The target is Thioesterase-3 from Halomonas.

Target sequence: MDHRVARSTVRVRGFHLDGYAHVNNARYLEFLEEGRWAYFEQQFDLAALFNEGLAVVAVNLNINYRRAAVMNDELEILTSLSAINHRSAVMHQAIHRVVDGKRIADADFTFMLLDTRSGRTMAIEQKLREILVPLVLARNALQG

Starting minibinder sequence: SPIEPVILRVEAGPDDDNPDGILIRGTIDRPPEAGPLTWEEILELYERLGAMVSEEQAKQRRRR

Here is the predicted structure of the unmutated complex.
Amino acid sequence: MDHRVARSTVRVRGFHLDGYAHVNNARYLEFLEEGRWAYFEQQFDLAALFNEGLAVVAVNLNINYRRAAVMNDELEILTSLSAINHRSAVMHQAIHRVVDGKRIADADFTFMLLDTRSGRTMAIEQKLREILVPLVLARNALQG
Amino acid sequence: SPIEPVILRVEAGPDDDNPDGILIRGTIDRPPEAGPLTWEEILELYERLGAMVSEEQAKQRRRR
């Protein structure tokens, strides 16, 4: 797998389901968030980032729900960086059902970097840009 | 120009990439200069997206 892609998996359990035996839509948001954490853990030293007072803050969420998941589905969440702007970046995420490859959901998560000591957002320049630009993949890289 | 307000949209429609499915799309957008999304804004998107998904799931269960 491309090192610029983070992969996480989840097995749908009873506690994920609503009263109609489908995955609760709040759970998809949790799966996507866990995928973003997996991405940051894979690509960065999270302890060092936290010690320097750096935080990720959302400025746009675009979430597409395409298909319901049911008990015992195994879901694969793929996450990669898809764009870098002057003050923001975009992660693209896709959720597939492992058994048949069907797309369950996908999302674009636009974020900024916050310096928690000053409370100000940061431009993505110089060292930050040198770290992030090599990680960028086109959104269609996650279609499988 | 003045900073535009948060845009919150939730919509359903055909899924060009998945013809046998539905697409329910949720978007919340804030101009970068206005600062990060608040928890309240994110929760509003969550609630609206969830409501539309739940309604669509209920329709499909009634048809089966």
């Amino acid at each position: 797998m491309d090192h610029r892609v983070a992969r996480s998996t989840v097995r749908v359990r009873g506690f994920h389901l609503d009263g109609y035996a489908h995955v609760n839509n709040a759970r998809y948001l949790e799966f996507l968030e866990e995928g973003r954490w997996a991405y940051f853990e894979q690509q960065f030293d999270l302890a060092a980032l936290f010690n320097e007072g750096l935080a990720v803050v959302a400025v746009n969420l675009n979430i597409n729900y395409r298909r319901a998941a049911v008990m015992n589905d195994e879901l694969e969440i793929l996450t990669s960086l898809s764009a870098i702007n002057h003050r923001s970046a975009v992660m693209h995420q896709a959720i597939h059902r492992v058994v048949d490859g069907k797309r369950i959901a996908d999302a674009d998560f636009t974020f900024m970097l916050l310096d928690t000591r000053s409370g100000r957002t940061m431009a993505i320049e110089q060292k930050l840009r040198e770290i992030l630009v090599p990680l960028v993949l086109a959104r269609n890289a996650l279609q499988g | 120009s003045p900073i535009e307000p948060v845009i919150l949209r939730v919509e359903a429609g055909p899924d060009d990439d998945n013809p046998d499915g539905i697409l329910i799309r949720g978007t919340i957008d804030r101009p970068p200069e206005a600062g990060p999304l608040t928890w309240e804004e994110i929760l509003e998107l969550y609630e609206r997206l969830g409501a539309m998904v739940s309604e669509e799931q209920a329709k499909q269960r009634r048809r089966r």

All structures and outcomes here are computed predictions, and none has been confirmed by experiment.

With T27N/G35I, the predicted association of binder and target seems to deteriorate. Binder Thr27, in the second strand, loses its strand-favoring β-branch, while loop residue Gly35 gains a bulky side chain. Neither the starting design nor the mutant is placed confidently on the target, so contacts cannot explain the decline.

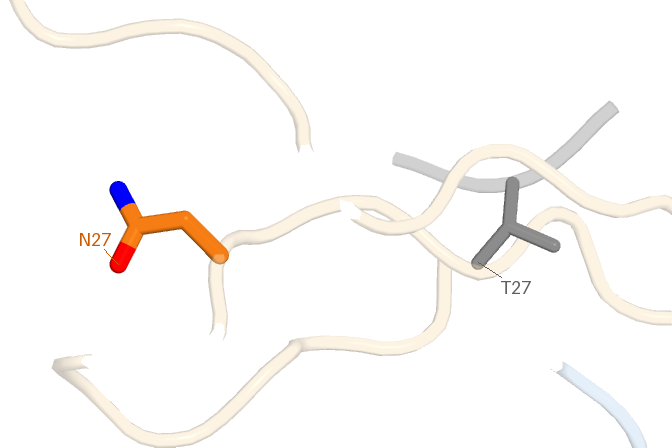
T27N is shown with the old binder laid onto the new pose, the old side chain gray and the new one orange; target residues, blue in close-ups, are too distant to appear. Here and below, any dashes link polar atoms that lie close in one sampled model; the text counts only contacts that most of the models share.

The G26S/P32M mutant, built from the running best (still the starting design), is predicted to be the weaker binder. It restricts flexible Gly26 in the binder's second strand and frees the loop backbone at Pro32. Its position on the target is uncertain.

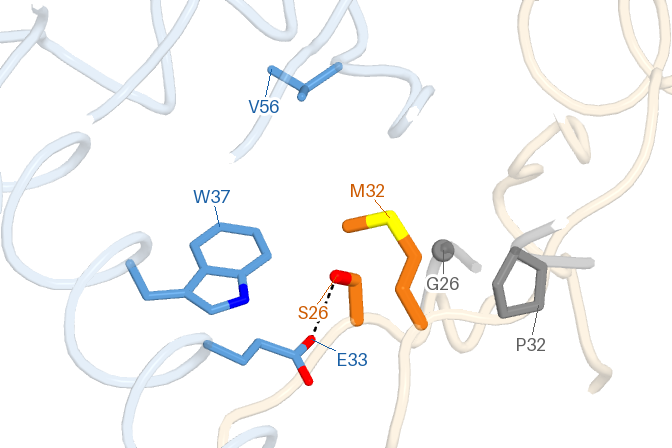
G26S/P32M is shown near target Glu33, Trp37 and Val56, with the old binder overlaid on the new pose.

After D20N/Q57M, the binder is expected to bind more loosely. Its loop residue Asp20 loses a negative charge, and helical Gln57 trades an amide for a nonpolar thioether. No dependable pose links either change to the result.

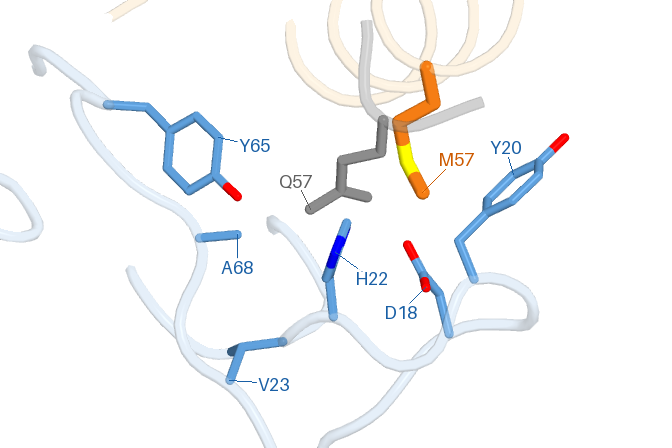
Q57M is shown with target residues including Asp18, Tyr20 and Tyr65.

With D20W/L37V, the modelled association appears to weaken. Both mutations lie in binder loops, where a large indole replaces a carboxylate and a hydrophobic side chain shortens. Their contacts are unresolved.

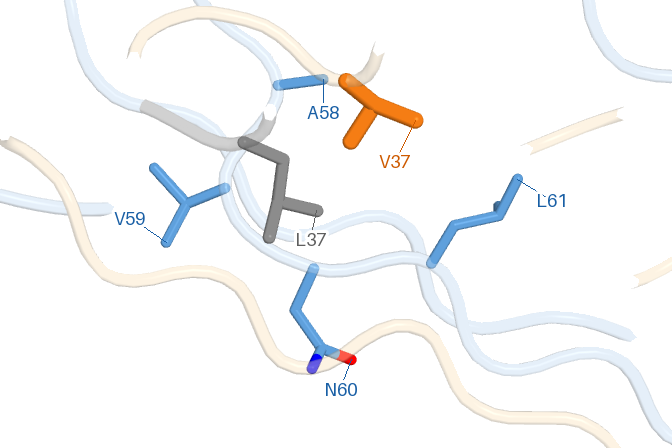
L37V is shown with target Ala58, Val59, Asn60 and Leu61.

Made from the running best, R25M/R30K is computed to be the weaker partner. The binder's second strand loses a positive charge at Arg25 and keeps one at position 30, but the placement is too uncertain to suggest a cause.

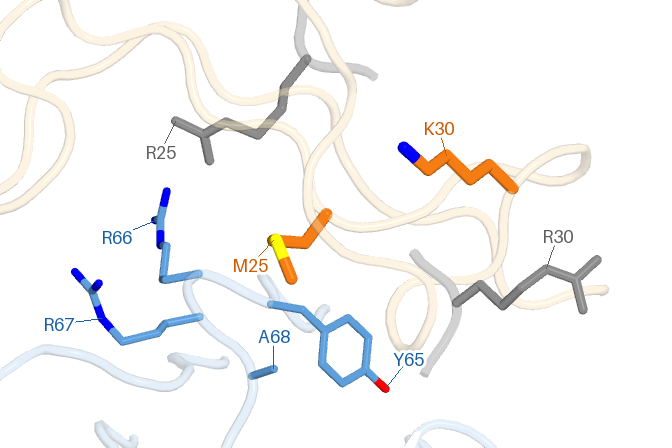
R25M/R30K is shown near target Tyr65 through Ala68, with the old binder overlaid on the new pose.

After R25Y/V53N, predicted binding is looser. An aromatic ring replaces a charged group on the binder's second strand, and Val53 in its helix becomes polar. The mutant finds no convincing site on the target.

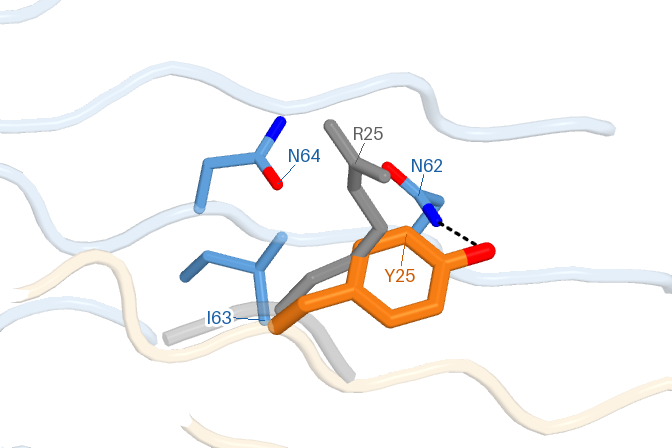
R25Y is shown with target Asn62, Ile63 and Asn64.

With G26Y/R61I, the computed association seems to worsen. The binder gains a large ring at strand position 26 and exchanges helical Arg61 for a hydrophobic residue. The added nonpolar surface brings no trustworthy pose.

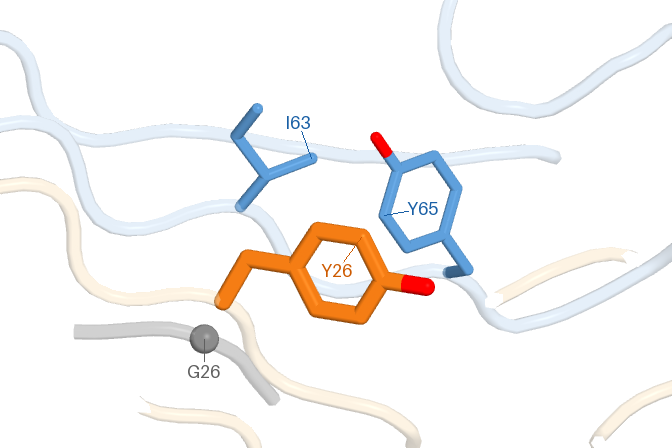
G26Y is shown with target Ile63 and Tyr65.

The D20Y/Y46W mutant is predicted to be a weaker binder than the running best. Its loop position 20 becomes aromatic, while helical Tyr46 gives up its hydroxyl for a larger ring system. There are no reliable contacts to compare.

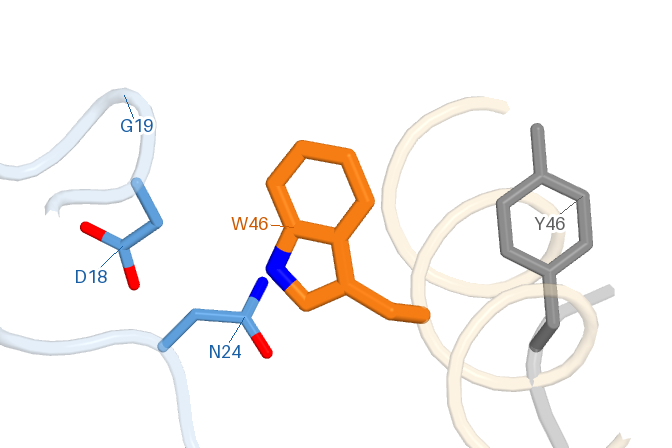
Y46W is shown near target Asp18, Gly19 and Asn24, with the old binder overlaid on the new pose.

After D15H/I24V, the binder is expected to hold the target less tightly. It loses a loop carboxylate at Asp15 and a methyl group at strand residue Ile24. Without a settled pose, the cause stays open.

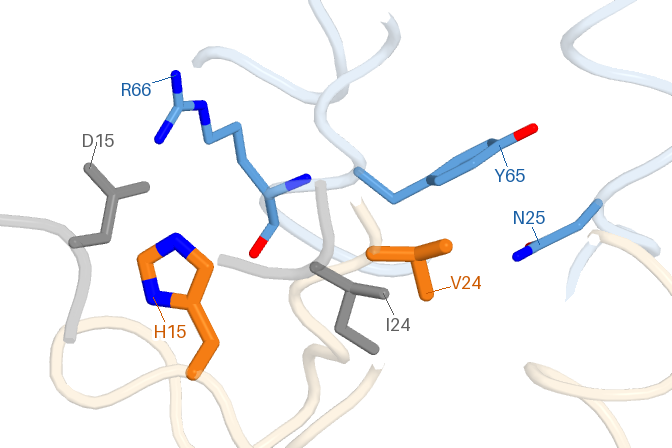
D15H/I24V is shown with target Asn25, Tyr65 and Arg66.

With G26N/P32N, the modelled association seems to decline. Asparagine replaces a strand glycine and a loop proline of the binder. Both changes could alter backbone preferences, although the uncertain complex cannot confirm this.

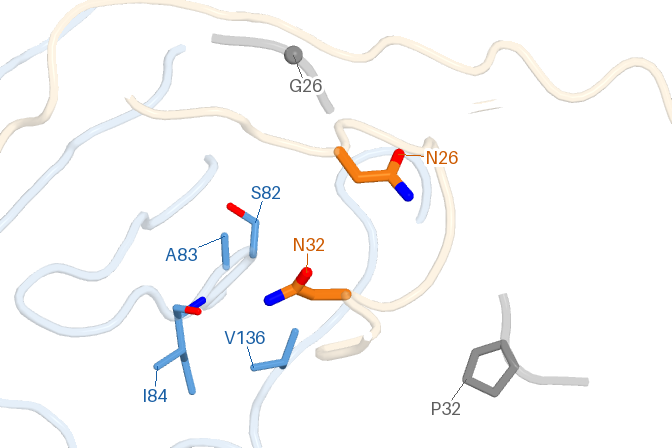
G26N/P32N is shown near target Ser82, Ala83, Ile84 and Val136, with the old binder overlaid on the new pose.

Built from the running best, I24A/I28S is the weaker binder in the prediction. The binder's second strand loses hydrophobic, β-branched side chains at both positions. A less stable strand is one possible reason, inferred from chemistry alone because the pose is unreliable.

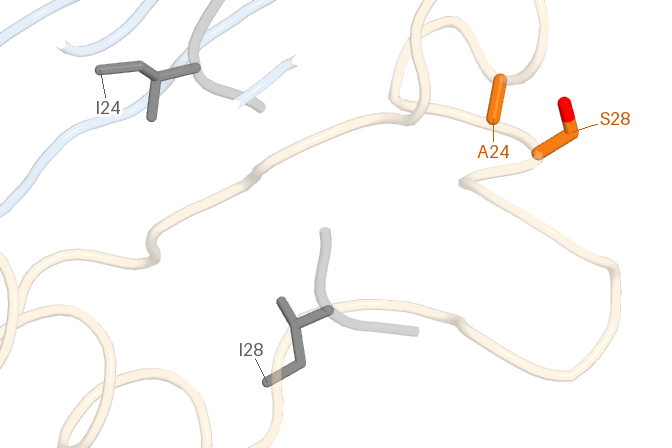
I24A/I28S is shown with the old binder overlaid on the new pose and no target residue near enough to draw.

After D15P/L23Q, looser binding is predicted. Proline stiffens the binder's loop and removes a charge, while strand residue Leu23 becomes polar. Where these residues meet the target is unclear.

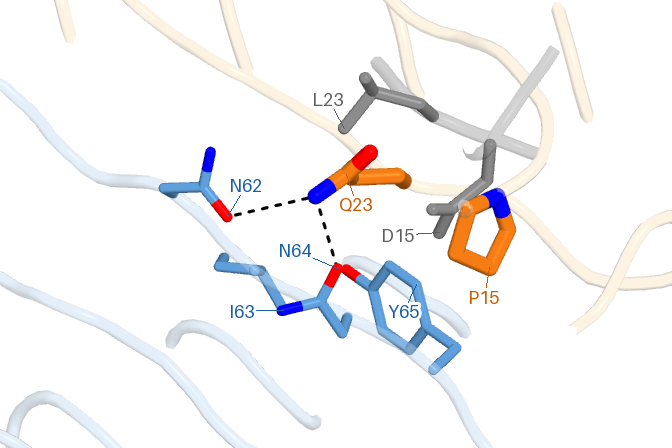
D15P/L23Q is shown near target Asn62 through Tyr65, with the old binder overlaid on the new pose.

With I22V/L23F, the computed association appears to deteriorate. Binder Ile22, in a loop, shrinks, and its strand neighbor Leu23 becomes aromatic. No credible interface accounts for this, and the starting design remains the running best.

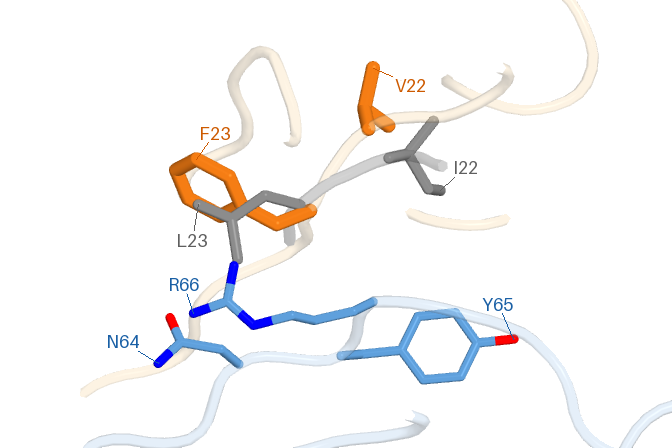
I22V/L23F is shown with target Asn64, Tyr65 and Arg66.

The N18E/I28Q mutant is modelled as a weaker binder than the running best. Its loop gains a negative charge at position 18, and its second strand loses hydrophobic Ile28. Its placement is again too doubtful to interpret.

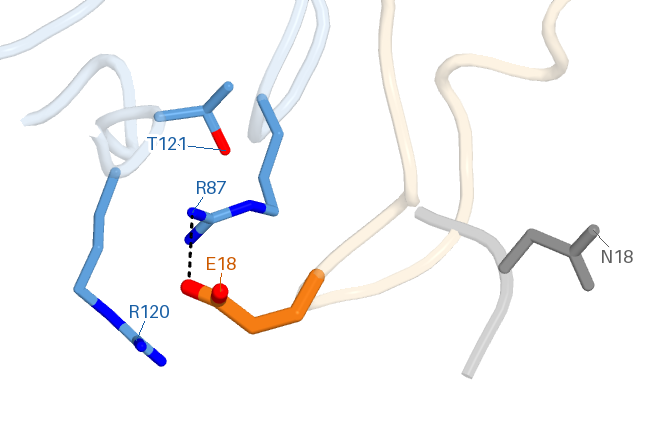
N18E is shown near target Arg87, Arg120 and Thr121, with the old binder overlaid on the new pose.

After T27S/S54D, the binder is predicted to bind far more tightly. A defined pose now replaces the uncertain one. Binder Ser27, in the second strand, only grazes target Leu61 and Asn62. Binder Asp54, in the helix, hydrogen-bonds to target Asn25 but also lies near the like charge of target Asp18.

A carboxylate is a good acceptor for an asparagine amide, so this bond may help seat the helix despite the repulsion. These modest contacts do not fully explain so large a gain, however, and neither mutation is tested alone. Both are carried forward in the new running best.

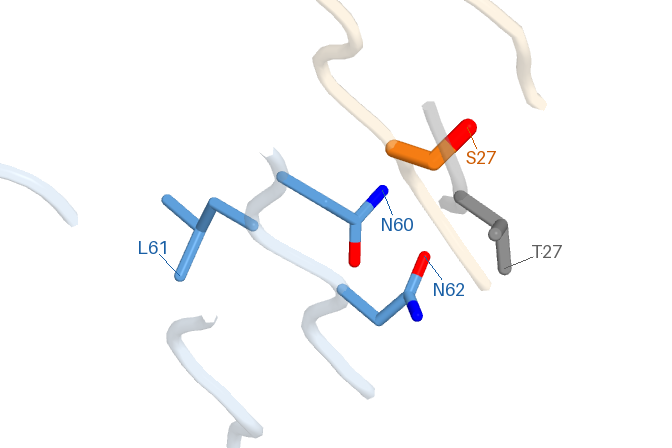
T27S is shown with target Asn60, Leu61 and Asn62.

With I24V/R30I, the predicted association seems to improve. Both positions lie in the binder's second strand. Val24 keeps the main-chain hydrogen bond that Ile24 makes with target Tyr65. Ile30, like Arg30, rests against target Ala58 and Val59 and pairs with the Val59 backbone, but it lacks the arginine's hydrogen bond to the Ala58 backbone. Binder Asp29 also loses its hydrogen bond to target Asn60, and binder Pro32 its packing against target Met112.

Lost contacts hardly explain an improvement. Plausibly, β-branched isoleucine suits both the strand and this small nonpolar patch, but the credit cannot be divided: I24V otherwise appears only with D15H, in a mutant predicted to be weaker. Both mutations join the running best.

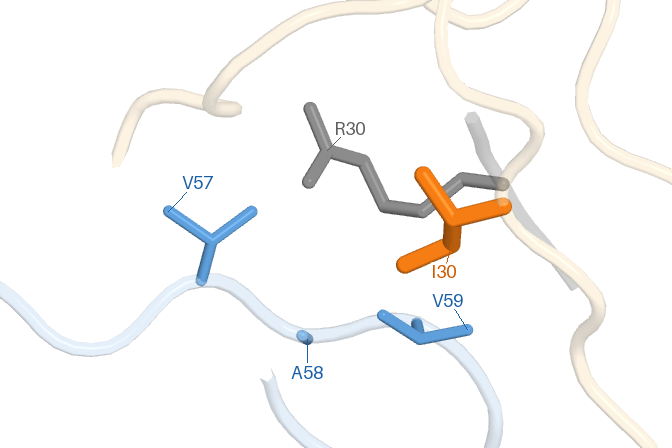
R30I is shown with target Val57, Ala58 and Val59.

The R25N/V53Y mutant, built from this running best, is predicted to be by far the weaker binder. On the binder's strand, Arg25 only brushes target Ile63 and Asn64, whereas Asn25 hydrogen-bonds to target Asn62 and Asn64. In the binder's helix, Tyr53 retains the valine's packing against target Asn25 and Tyr65 and adds a hydrogen bond to the backbone of target Ile63.

Meanwhile, the backbone of binder Asp17 loses its hydrogen bond to target Arg67, and binder Asn18 loses its bond to the backbone of target Arg66. The local gains may therefore come at the cost of the loop's fit. Neither mutation is kept.

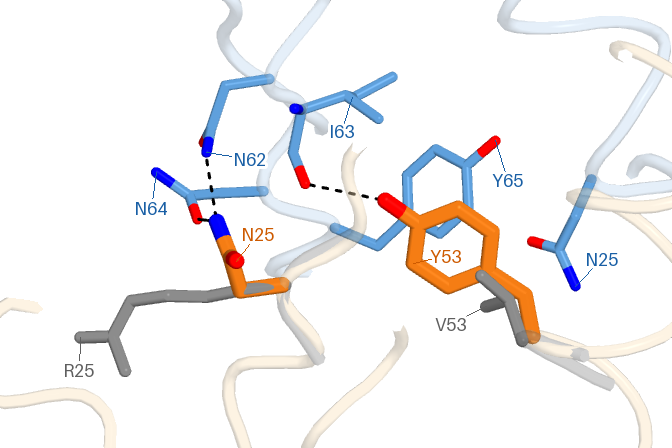
R25N/V53Y is shown with target Asn25 and Asn62 through Tyr65.

After D15Y/V53N, the binder is expected to bind far more loosely. Its loop residue Asp15 lies against target Arg66 and forms a salt bridge with it, whereas neutral Tyr15 makes no lasting contact. Binder Asn53 still packs against target Asn25 and Tyr65 and adds a hydrogen bond to the latter.

The loop's other contacts shift as well. Binder Asp17 and Asn18 lose their hydrogen bonds to target Arg67 and Arg66, respectively, and Asn18 no longer rests on Arg67. Instead, the backbone of binder Asp20 bonds to target Arg66, and binder Ile22 meets target Asn64 and Arg66. Losing the salt bridge is a plausible cause, but this mutant and the preceding one both replace Val53, which may also matter. The running best is unchanged.

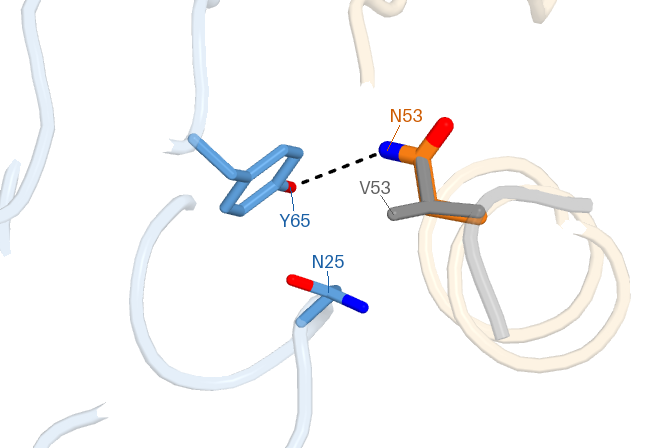
V53N is shown with target Asn25 and Tyr65.

The best design overall carries I24V/T27S/R30I/S54D. It has a confidently modelled interface and is predicted to bind far better than the start.

Final sequence: SPIEPVILRVEAGPDDDNPDGILVRGSIDIPPEAGPLTWEEILELYERLGAMVDEEQAKQRRRR

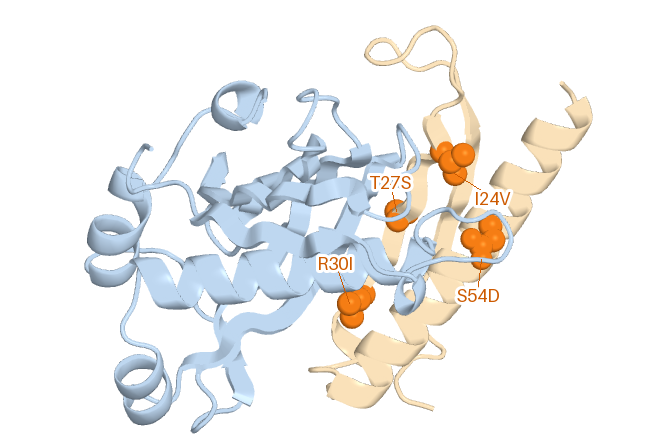
The final complex shows the target in pale blue and the binder in pale orange, with the I24V/T27S/R30I/S54D side chains as orange spheres.

For this target, the predictions favor a binder strand that pairs with the target's own. Binder Val24, Gly26, Ile28 and Ile30 make main-chain hydrogen bonds with target Tyr65, Ile63, Leu61 and Val59, respectively. The favored strand has aliphatic side chains at 23, 24, 28 and 30, glycine at 26 and a small serine at 27. Beside it, an acidic loop offers Asp15 and Asp17 to target Arg66 and Arg67, supported by binder Asn18.

On the binder's helix, the favored pattern combines packing with polar contacts. Compact Val53 meets target Asn25 and Tyr65, Leu49 covers target Leu29, and Arg61 rests on target Tyr20. Binder Tyr46 hydrogen-bonds to target Glu33 and Arg36, Glu47 pairs with target Arg27, and Asp54 and Gln57 bond to target Asn25.

Because every mutation comes with a partner, these individual preferences remain inferences. The predictions disfavor combinations that replace Val53 with a bulky or polar residue while disturbing the loop's hold on the target arginines, even when new hydrogen bonds form elsewhere.